The target was an MBL fold metallo-hydrolase from Pseudomonas.

Target sequence: MEPKHVEHLLISVEPHERRMSHWVYAPRVVDTRDGRVLLDLGGGPWDLVSTAQSATAVELLLRQYPGDREAVCLSICLADNSLWLGNCRVAAGDIPGALERAQA

Starting minibinder: NNDGEAKIEIERKRDPNGAFITIYVEFFSKSGRKPPKRIIIVMPAEELSEEQEKFVREIIEKHFEEWKRQ

In silico complex, binder last:
């Protein structure tokens, strides 16, 4: 049986101290096949609350710190590594602005 | 240097669109002086081949050494 030529994602979650020993765990997502960084929220206010995975997508639940706003779900399509907020595809450079707008 | 440990959990799942493996890795400080780091590796595969296992171990070791230096 041949090994699959398989895409895989690495999600690293880095702690960043924001206020009075409060840590924000911002995700960084890399396609491990070529080392391409698909998403890097390091240094920003977006805390990774949870992840969900399926055969077709990885979903990142993100909450902005500080504040009490609802979390936002950012999806990564495994077939082409595209990023989605709901039904809207978002370019990697637009992600911080798009997250803030989705939260409003 | 010897303050860190790695915890690894492997989850195998299948849904109508195919099989996938998720590997959850957590690096933590035994003394509690350092916040933990988490890595999640997602592979759309039914099984880990020997080559894929080696690749995953190399990724984990690289990140563990980096985390220990911070």
């Amino acid at each position: 049986m041949e090994p699959k030529h398989v895409e895989h994602l690495l999600i690293s979650v880095e702690p960043h101290e924001r206020r009075m020993s409060h840590w924000v765990y911002a995700p960084r997502v890399v396609d491990t096949r070529d080392g391409r960084v698909l998403l890097d929220l390091g240094g920003g206010p977006w805390d990774l609350v949870s992840t969900a995975q399926s055969a077709t997508a990885v979903e990142l639940l993100l909450r902005q710190y500080p504040g009490d706003r609802e979390a936002v779900c950012l999806s990564i399509c495994l077939a082409d590594n595209s990023l989605w907020l709901g039904n809207c595809r978002v370019a990697a450079g637009d992600i911080p602005g798009a997250l803030e707008r989705a939260q409003a | 240097n010897n303050d860190g440990e790695a915890k690894i959990e492997i989850e195998r799942k299948r849904d109508p669109n195919g099989a996938f493996i998720t590997i959850y890795v957590e690096f933590f400080s035994k003394s509690g002086r350092k916040p933990p780091k988490r890595i999640i590796i997602v592979m759309p595969a039914e099984e880990l081949s020997e080559e894929q296992e080696k690749f995953v171990r190399e990724i984990i070791e690289k990140h563990f050494e980096e985390w220990k230096r911070q």

All structures and outcomes described here are a structural model's predictions, unverified by measurement.

## Variant 1: F20Y/T22S

In the binder's second strand, Phe20 lay against target Gln53, Ser54 and Ala55, while Thr22 grazed Gln53. The pair of edits was computed to be strongly unfavorable. The variant could not be placed reliably on the target, so no contacts explained the result, and the starting design remained the current lead.

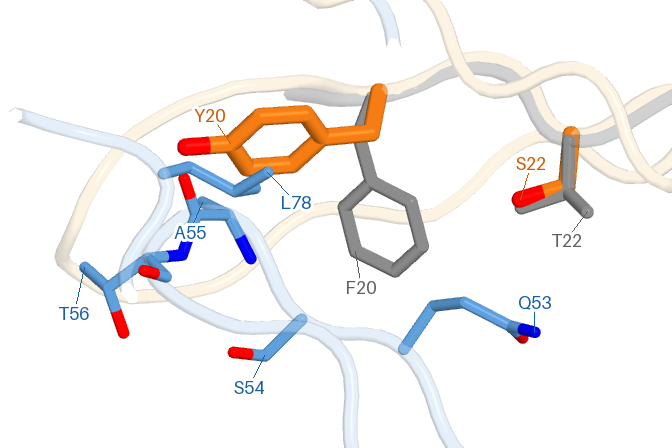
F20Y/T22S laid onto the starting pose, with old side chains in gray, new ones in orange and target residues, including Gln53, Ser54 and Ala55, in blue. Dashes in these pictures mark polar contacts in a single prediction; only those that persist from model to model count as bonds in the text.

## Variant 2: T22S/A45F

Binder Thr22 skimmed target Gln53, and Ala45, in the third strand, had no lasting contact. This variant was a poorer predicted binder than the start. Its pose was also uncertain. The shared T22S edit may have contributed, since serine favors strands less than threonine does.

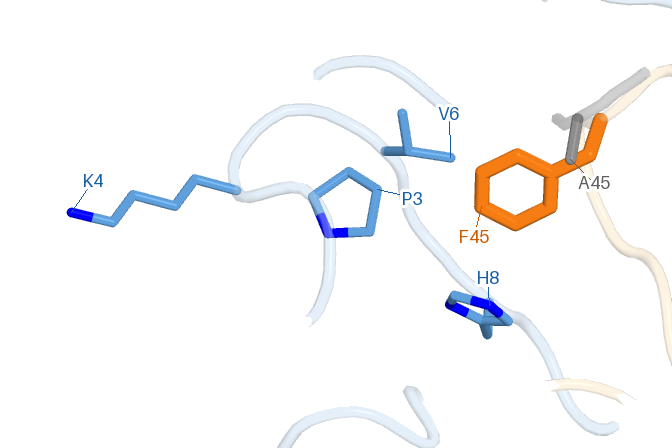
A45F near target Pro3, Lys4, Val6 and His8.

## Variant 3: I39Y/V42P/P44Q

Along the binder's third strand, Ile39 touched target Leu10, and Pro44 brushed target Val6. Val42 paired its backbone with target Leu9 and rested on Gln53 and Val58. The edits were predicted to improve binding and were carried forward.

Tyr39 spanned target Leu10 and Ser12. Pro42, lacking an amide hydrogen, gave up the backbone pairing but nestled against target Leu9, Gln53 and Val58. Gln44 hydrogen-bonded to target Glu7 through its own backbone, and also to the backbone of Ala55. Binder Ile21 and Thr22 gained bonds to target Gln53, while binder Asp15, Asn17 and Tyr24 lost interactions. The gains probably outweighed the losses, though no edit could be credited alone.

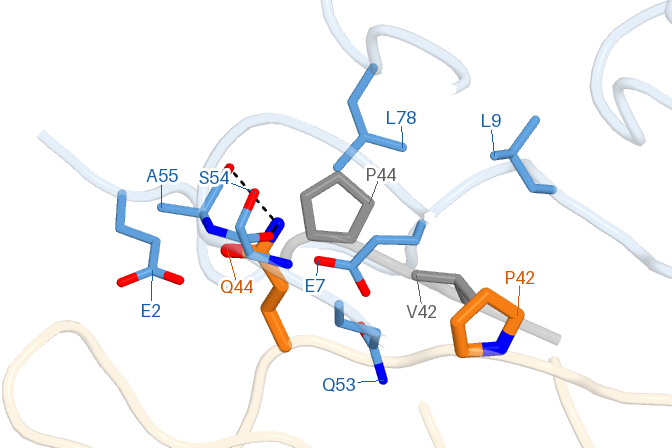
V42P/P44Q with target Glu7, Leu9, Gln53 and Ala55.

## Variant 4: R38Y/H63L

Binder Arg38 paired with the backbone of target Val13 and leaned on Tyr25, while His63, in the binder's helix, scarcely reached target Leu10. The combination was computed to be unfavorable against the current lead. Tyr38 added packing on target Val13 and Pro15, and Leu63 settled on target Leu10. Losses elsewhere may have offset this: binder Ile59 left that leucine, and Gln44 lost its bond to target Ala55.

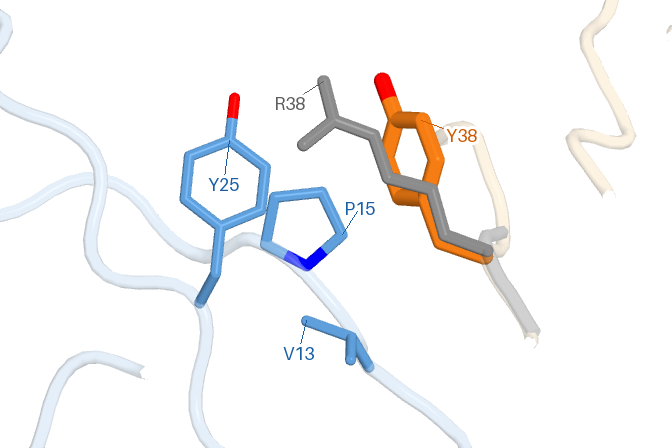
R38Y beside target Val13, Pro15 and Tyr25.

## Variant 5: Y39W/F55N

Binder Tyr39 covered target Leu10 and Ser12, and the helix residue Phe55 lay on target Glu7 and Thr32. The result was a much poorer predicted binder. Trp39 kept the same partners, but Asn55 had no stable contact, and Gln44 lost its backbone bond to target Glu7. Removing the ring at position 55 seemed the likelier cause.

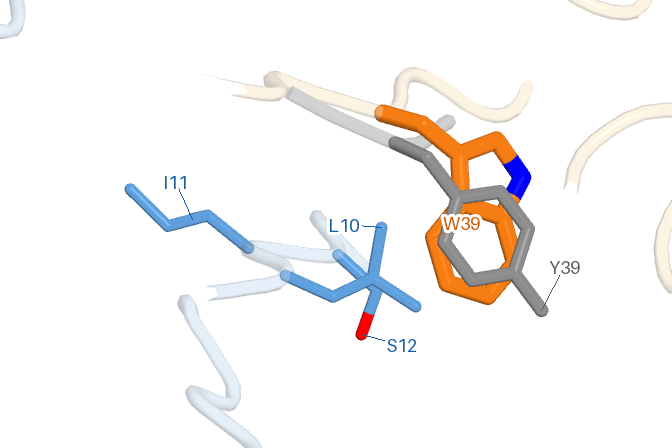
Y39W beside target Leu10, Ile11 and Ser12.

## Variant 6: G4Y/F55Y

Binder Gly4, in the first strand, had no regular partner, whereas Phe55 touched target Glu7 and Thr32. These edits were computed to be favorable, and the variant became the current lead. Tyr55 kept the ring's packing and added hydrogen bonds to target Thr32 and the Glu7 backbone. Binder Ile59 also reached target Thr32. Since Tyr4 made no lasting contact, the hydroxyl at position 55 was the more plausible source of the gain.

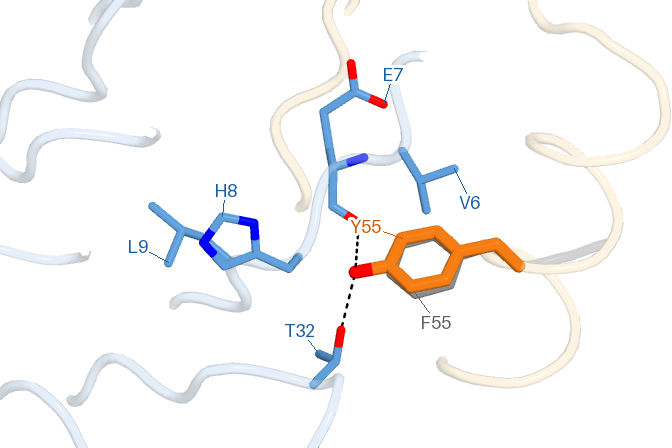
F55Y with target Glu7, His8 and Thr32.

## Variant 7: K37F/R38I

Binder Lys37 lay against target Glu14, and Arg38 paired with target Val13 while touching both it and Tyr25. Together the edits were predicted to impair binding severely. Phe37 touched target Ser12 and Glu14, and Ile38 kept the backbone pairing, but binder Tyr55, Ile59 and His63 all lost some packing. Removing positive charges near the target's acidic Glu14 may also have been costly.

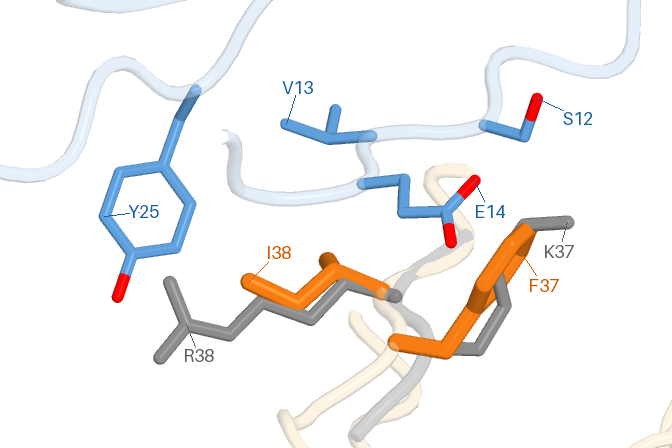
K37F/R38I with target Ser12, Val13, Glu14 and Tyr25.

## Variant 8: F20Y/S49T

Binder Phe20 rested on target Gln53 and Ser54, and the loop residue Ser49 had no persistent contact. This variant was a better predicted binder and took over as the current lead.

Tyr20 extended to target Ala55 and hydrogen-bonded to its backbone, while Thr49 stayed unengaged. Binder Tyr24 gained a bond to target Thr51. Gln44 exchanged its bond to target Ala55 for one to Gln53 and reached Leu78. The new hydroxyl probably helped anchor the second strand. F20Y had also appeared in variant 1, suggesting that T22S or the earlier background lay behind that result.

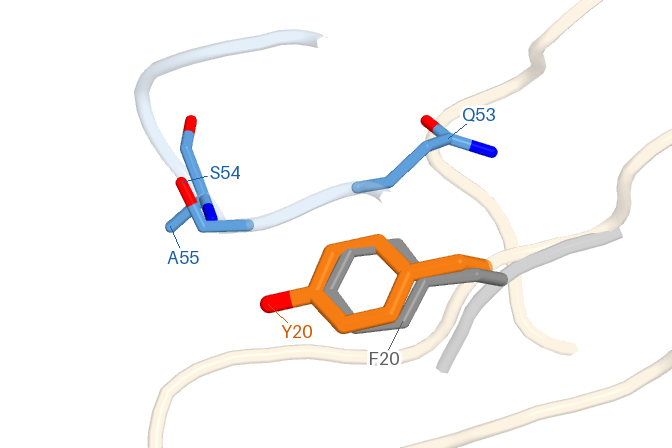
F20Y beside target Gln53, Ser54 and Ala55.

## Variant 9: Q52E/Y55T

From the binder's helix, Gln52 hydrogen-bonded to target Glu7, and Tyr55 both bonded to and lay on target Thr32. The computed effect was highly unfavorable. Glu52 touched target Val6 instead, Thr55 lost contact, and Gln44 lost its backbone bond to target Glu7. Threonine was probably too short to bridge the gap, and the new carboxylate may have repelled that glutamate.

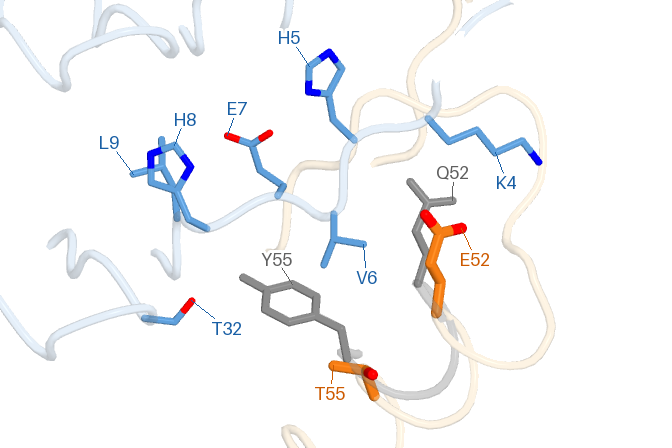
Q52E/Y55T with target Val6, Glu7 and Thr32.

## Variant 10: Y20F/Q44P

Binder Tyr20 bonded to the backbone of target Ala55. Gln44 bonded to target Glu7, Gln53 and Ser54 and touched Ala55 and Leu78. Replacing both gave a far poorer predicted binder. Phe20 lost target Ala55, Pro44 only grazed target Gln53, and Tyr24 lost its bond to target Thr51. Neither new residue could donate a hydrogen bond, which likely undid this polar network.

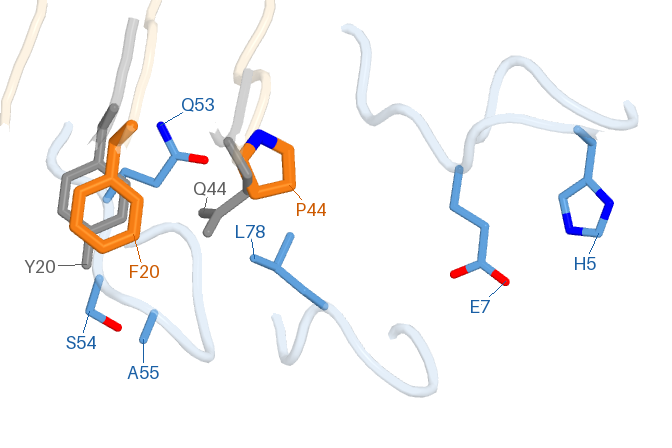
Y20F/Q44P with target Glu7, Gln53, Ser54 and Ala55.

## Variant 11: Y20F/Y55F

Binder Tyr20 and Tyr55 hydrogen-bonded to target Ala55 and Thr32, respectively. Removing their hydroxyls was predicted to impair binding greatly. Phe20 kept its packing without the bond, Phe55 only skimmed the target, and binder Tyr24 and Gln44 lost bonds too. Rings alone apparently could not hold the same arrangement.

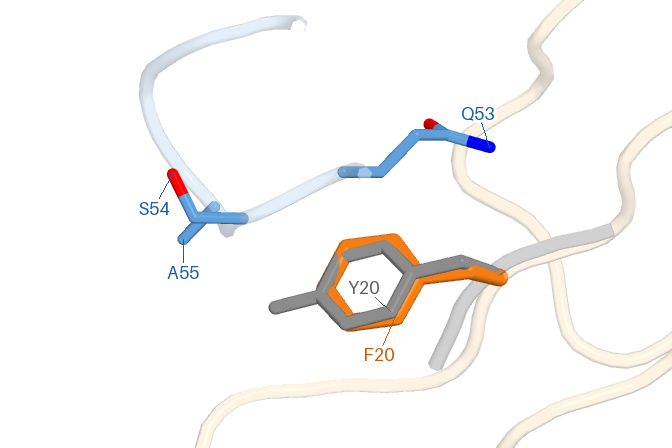
Y20F beside target Gln53, Ser54 and Ala55.

## Variant 12: Y20F/Y39I/Q44S

Binder Tyr20 and Gln44 shared the target stretch from Gln53 to Ala55, while Tyr39 covered target Leu10 and Ser12. The set was computed to be unfavorable. Ile39 kept the same partners, but Phe20 lost target Ala55, and Ser44 merely touched target Glu7. Serine probably lacked the reach to replace glutamine's hydrogen bonds.

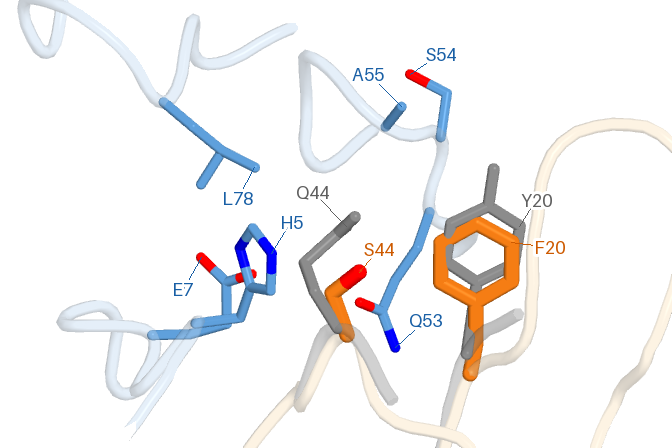
Y20F/Q44S with target Glu7, Gln53, Ala55 and Leu78.

## Variant 13: Y39E/Y55N/H63Y

Binder Tyr39 and His63 both met target Leu10, and Tyr55 bonded to target Thr32. Compared with the current lead, this was a much poorer predicted binder. Glu39 gained a bond to target Ser12 and Tyr63 stayed on target Leu10, but Asn55 disengaged, and binder Gln44 and Gln52 lost their bonds to target Glu7. As in variant 5, shortening residue 55 was a likely contributor.

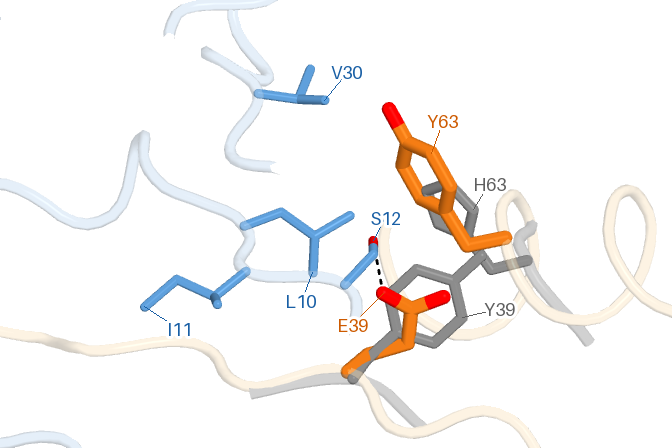
Y39E/H63Y with target Leu10, Ser12 and Val30.

## Variant 14: Y20F/R33K

Binder Tyr20 bonded to the backbone of target Ala55, while Arg33, in a loop, had no stable partner. The edits were predicted to impair binding. Lys33 likewise stayed free, and Phe20 lost target Ala55. Binder Tyr24 and Gln44 lost their bonds to target Thr51 and Gln53, respectively. Because R33K was conservative and outside the interface, the missing hydroxyl was the probable cause.

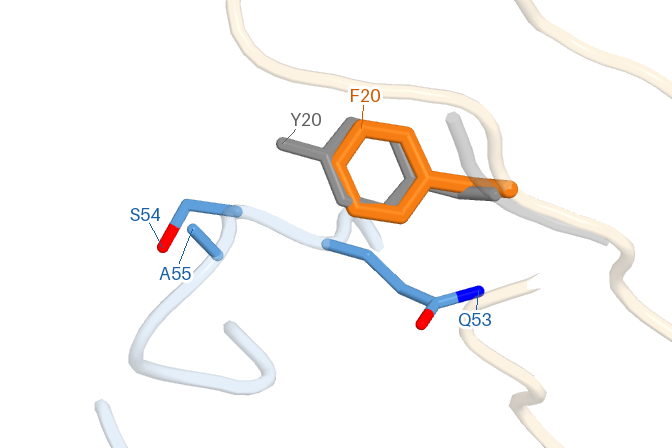
Y20F with target Gln53, Ser54 and Ala55.

## Variant 15: Q52A/I59W

In the binder's helix, Gln52 bonded to target Glu7 and Ile59 sat against target Leu10. A poorer predicted binder resulted. Ala52 touched target Pro3, Trp59 remained on target Leu10, and Tyr55 lost its bond to target Thr32. The backbone bond to target Glu7 passed from binder Gln44 to Pro42. Either the lost amide or the added bulk may have shifted the fit.

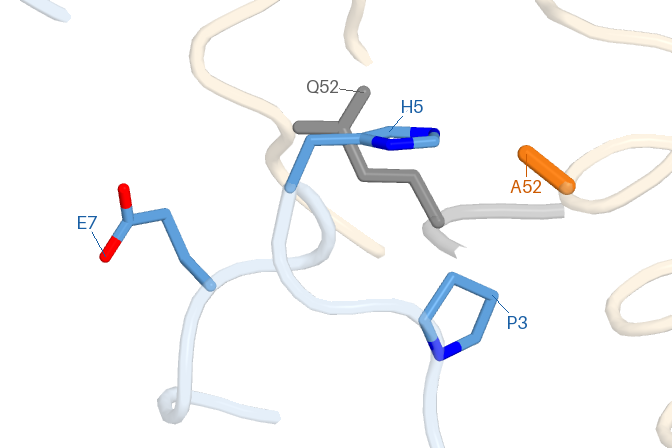
Q52A near target Pro3, His5 and Glu7.

## Variant 16: I40L/Q44N

Binder Ile40 paired with and lay against target Ile11, and Gln44 linked target Glu7 to Gln53 and Ser54. These edits were computed to be very unfavorable. No dependable pose emerged, so contacts offered no explanation. Leucine's weaker preference for strands and asparagine's shorter reach were both possible causes.

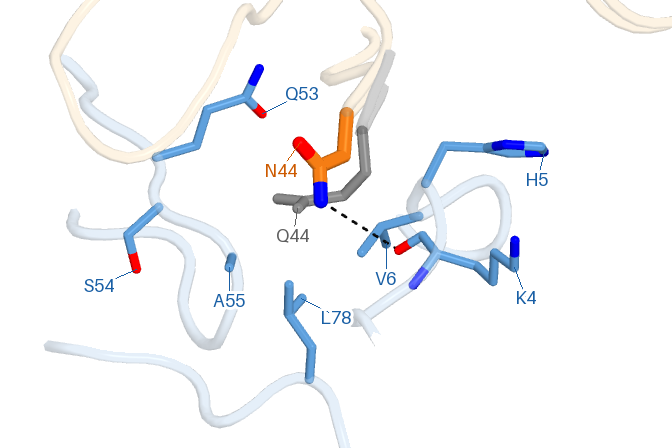
Q44N near target Gln53, Ser54, Ala55 and Leu78.

## Variant 17: Y39I/P42V

Binder Tyr39 lay over target Leu10 and Ser12, and Pro42 sat among target Leu9, Gln53 and Val58. Restoring both starting residues was predicted to impair binding sharply. The variant's placement was too uncertain to read contacts from. Ile39 had kept its partners in variant 12, so suspicion fell tentatively on the loss of proline's rigidity.

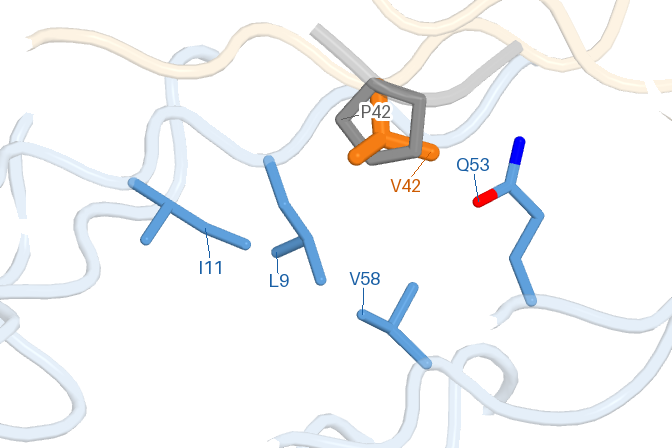
P42V near target Leu9, Ile11, Gln53 and Val58.

## Variant 18: Y20E/Q44M

Binder Tyr20 and Gln44 hydrogen-bonded to the target backbone at Ala55 and Ser54, respectively. The variant was a far poorer predicted binder, and the current lead stood. Its pose was unreliable, leaving only a chemical guess: glutamate lacked the aromatic surface, and neither new side chain was a suitable hydrogen-bond donor.

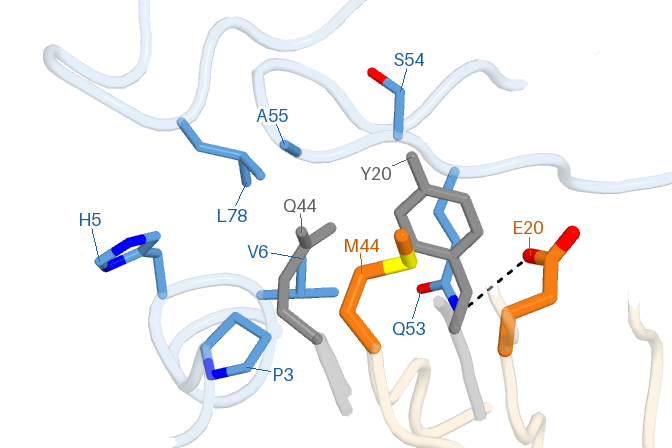
Y20E/Q44M near target Gln53, Ser54, Ala55 and Leu78.

## What the predictions favored

The best design was variant 8, a far better predicted binder than the start. It carried G4Y/F20Y/I39Y/V42P/P44Q/S49T/F55Y.

Final sequence: NNDYEAKIEIERKRDPNGAYITIYVEFFSKSGRKPPKRYIIPMQAEELTEEQEKYVREIIEKHFEEWKRQ

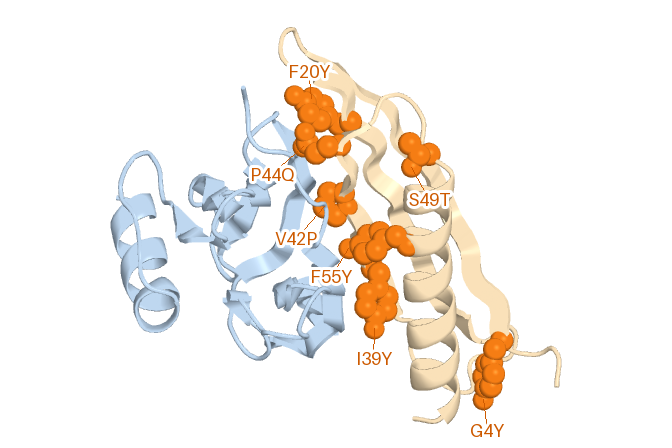
The final complex, with the target in pale blue, the binder in pale orange and side chains that differ from the start as orange spheres.

The modelled interface centered on the binder's third strand, where Arg38 and Ile40 paired with the backbone of target Val13 and Ile11. Along this strand the predictions favored positive side chains at 37 and 38, with Lys37 forming a salt bridge to target Glu14. They also favored tyrosine at 39 over target Leu10 and Ser12, isoleucine at 40, and proline at 42 against target Leu9 and Val58. Glutamine at 44 supplied the length and polarity to reach target Gln53 and Ser54.

Flanking that strand, the predictions favored rings that could also hydrogen-bond: binder Tyr20 at target Ala55, and binder Tyr55 at target Thr32. Binder Thr22, Tyr24 and Gln52 added bonds to target Gln53, Thr51 and Glu7, respectively, while binder Ile59 and His63 covered target Leu10.

Edits always came in groups, so preferences at single positions remained inferences. The predictions argued most consistently against removing the hydroxyl at binder position 20, placing small residues at 55, replacing Gln44 and using serine at 22. Extra hydrophobic bulk at 37, 38 or 59 brought no predicted benefit in the combinations tried.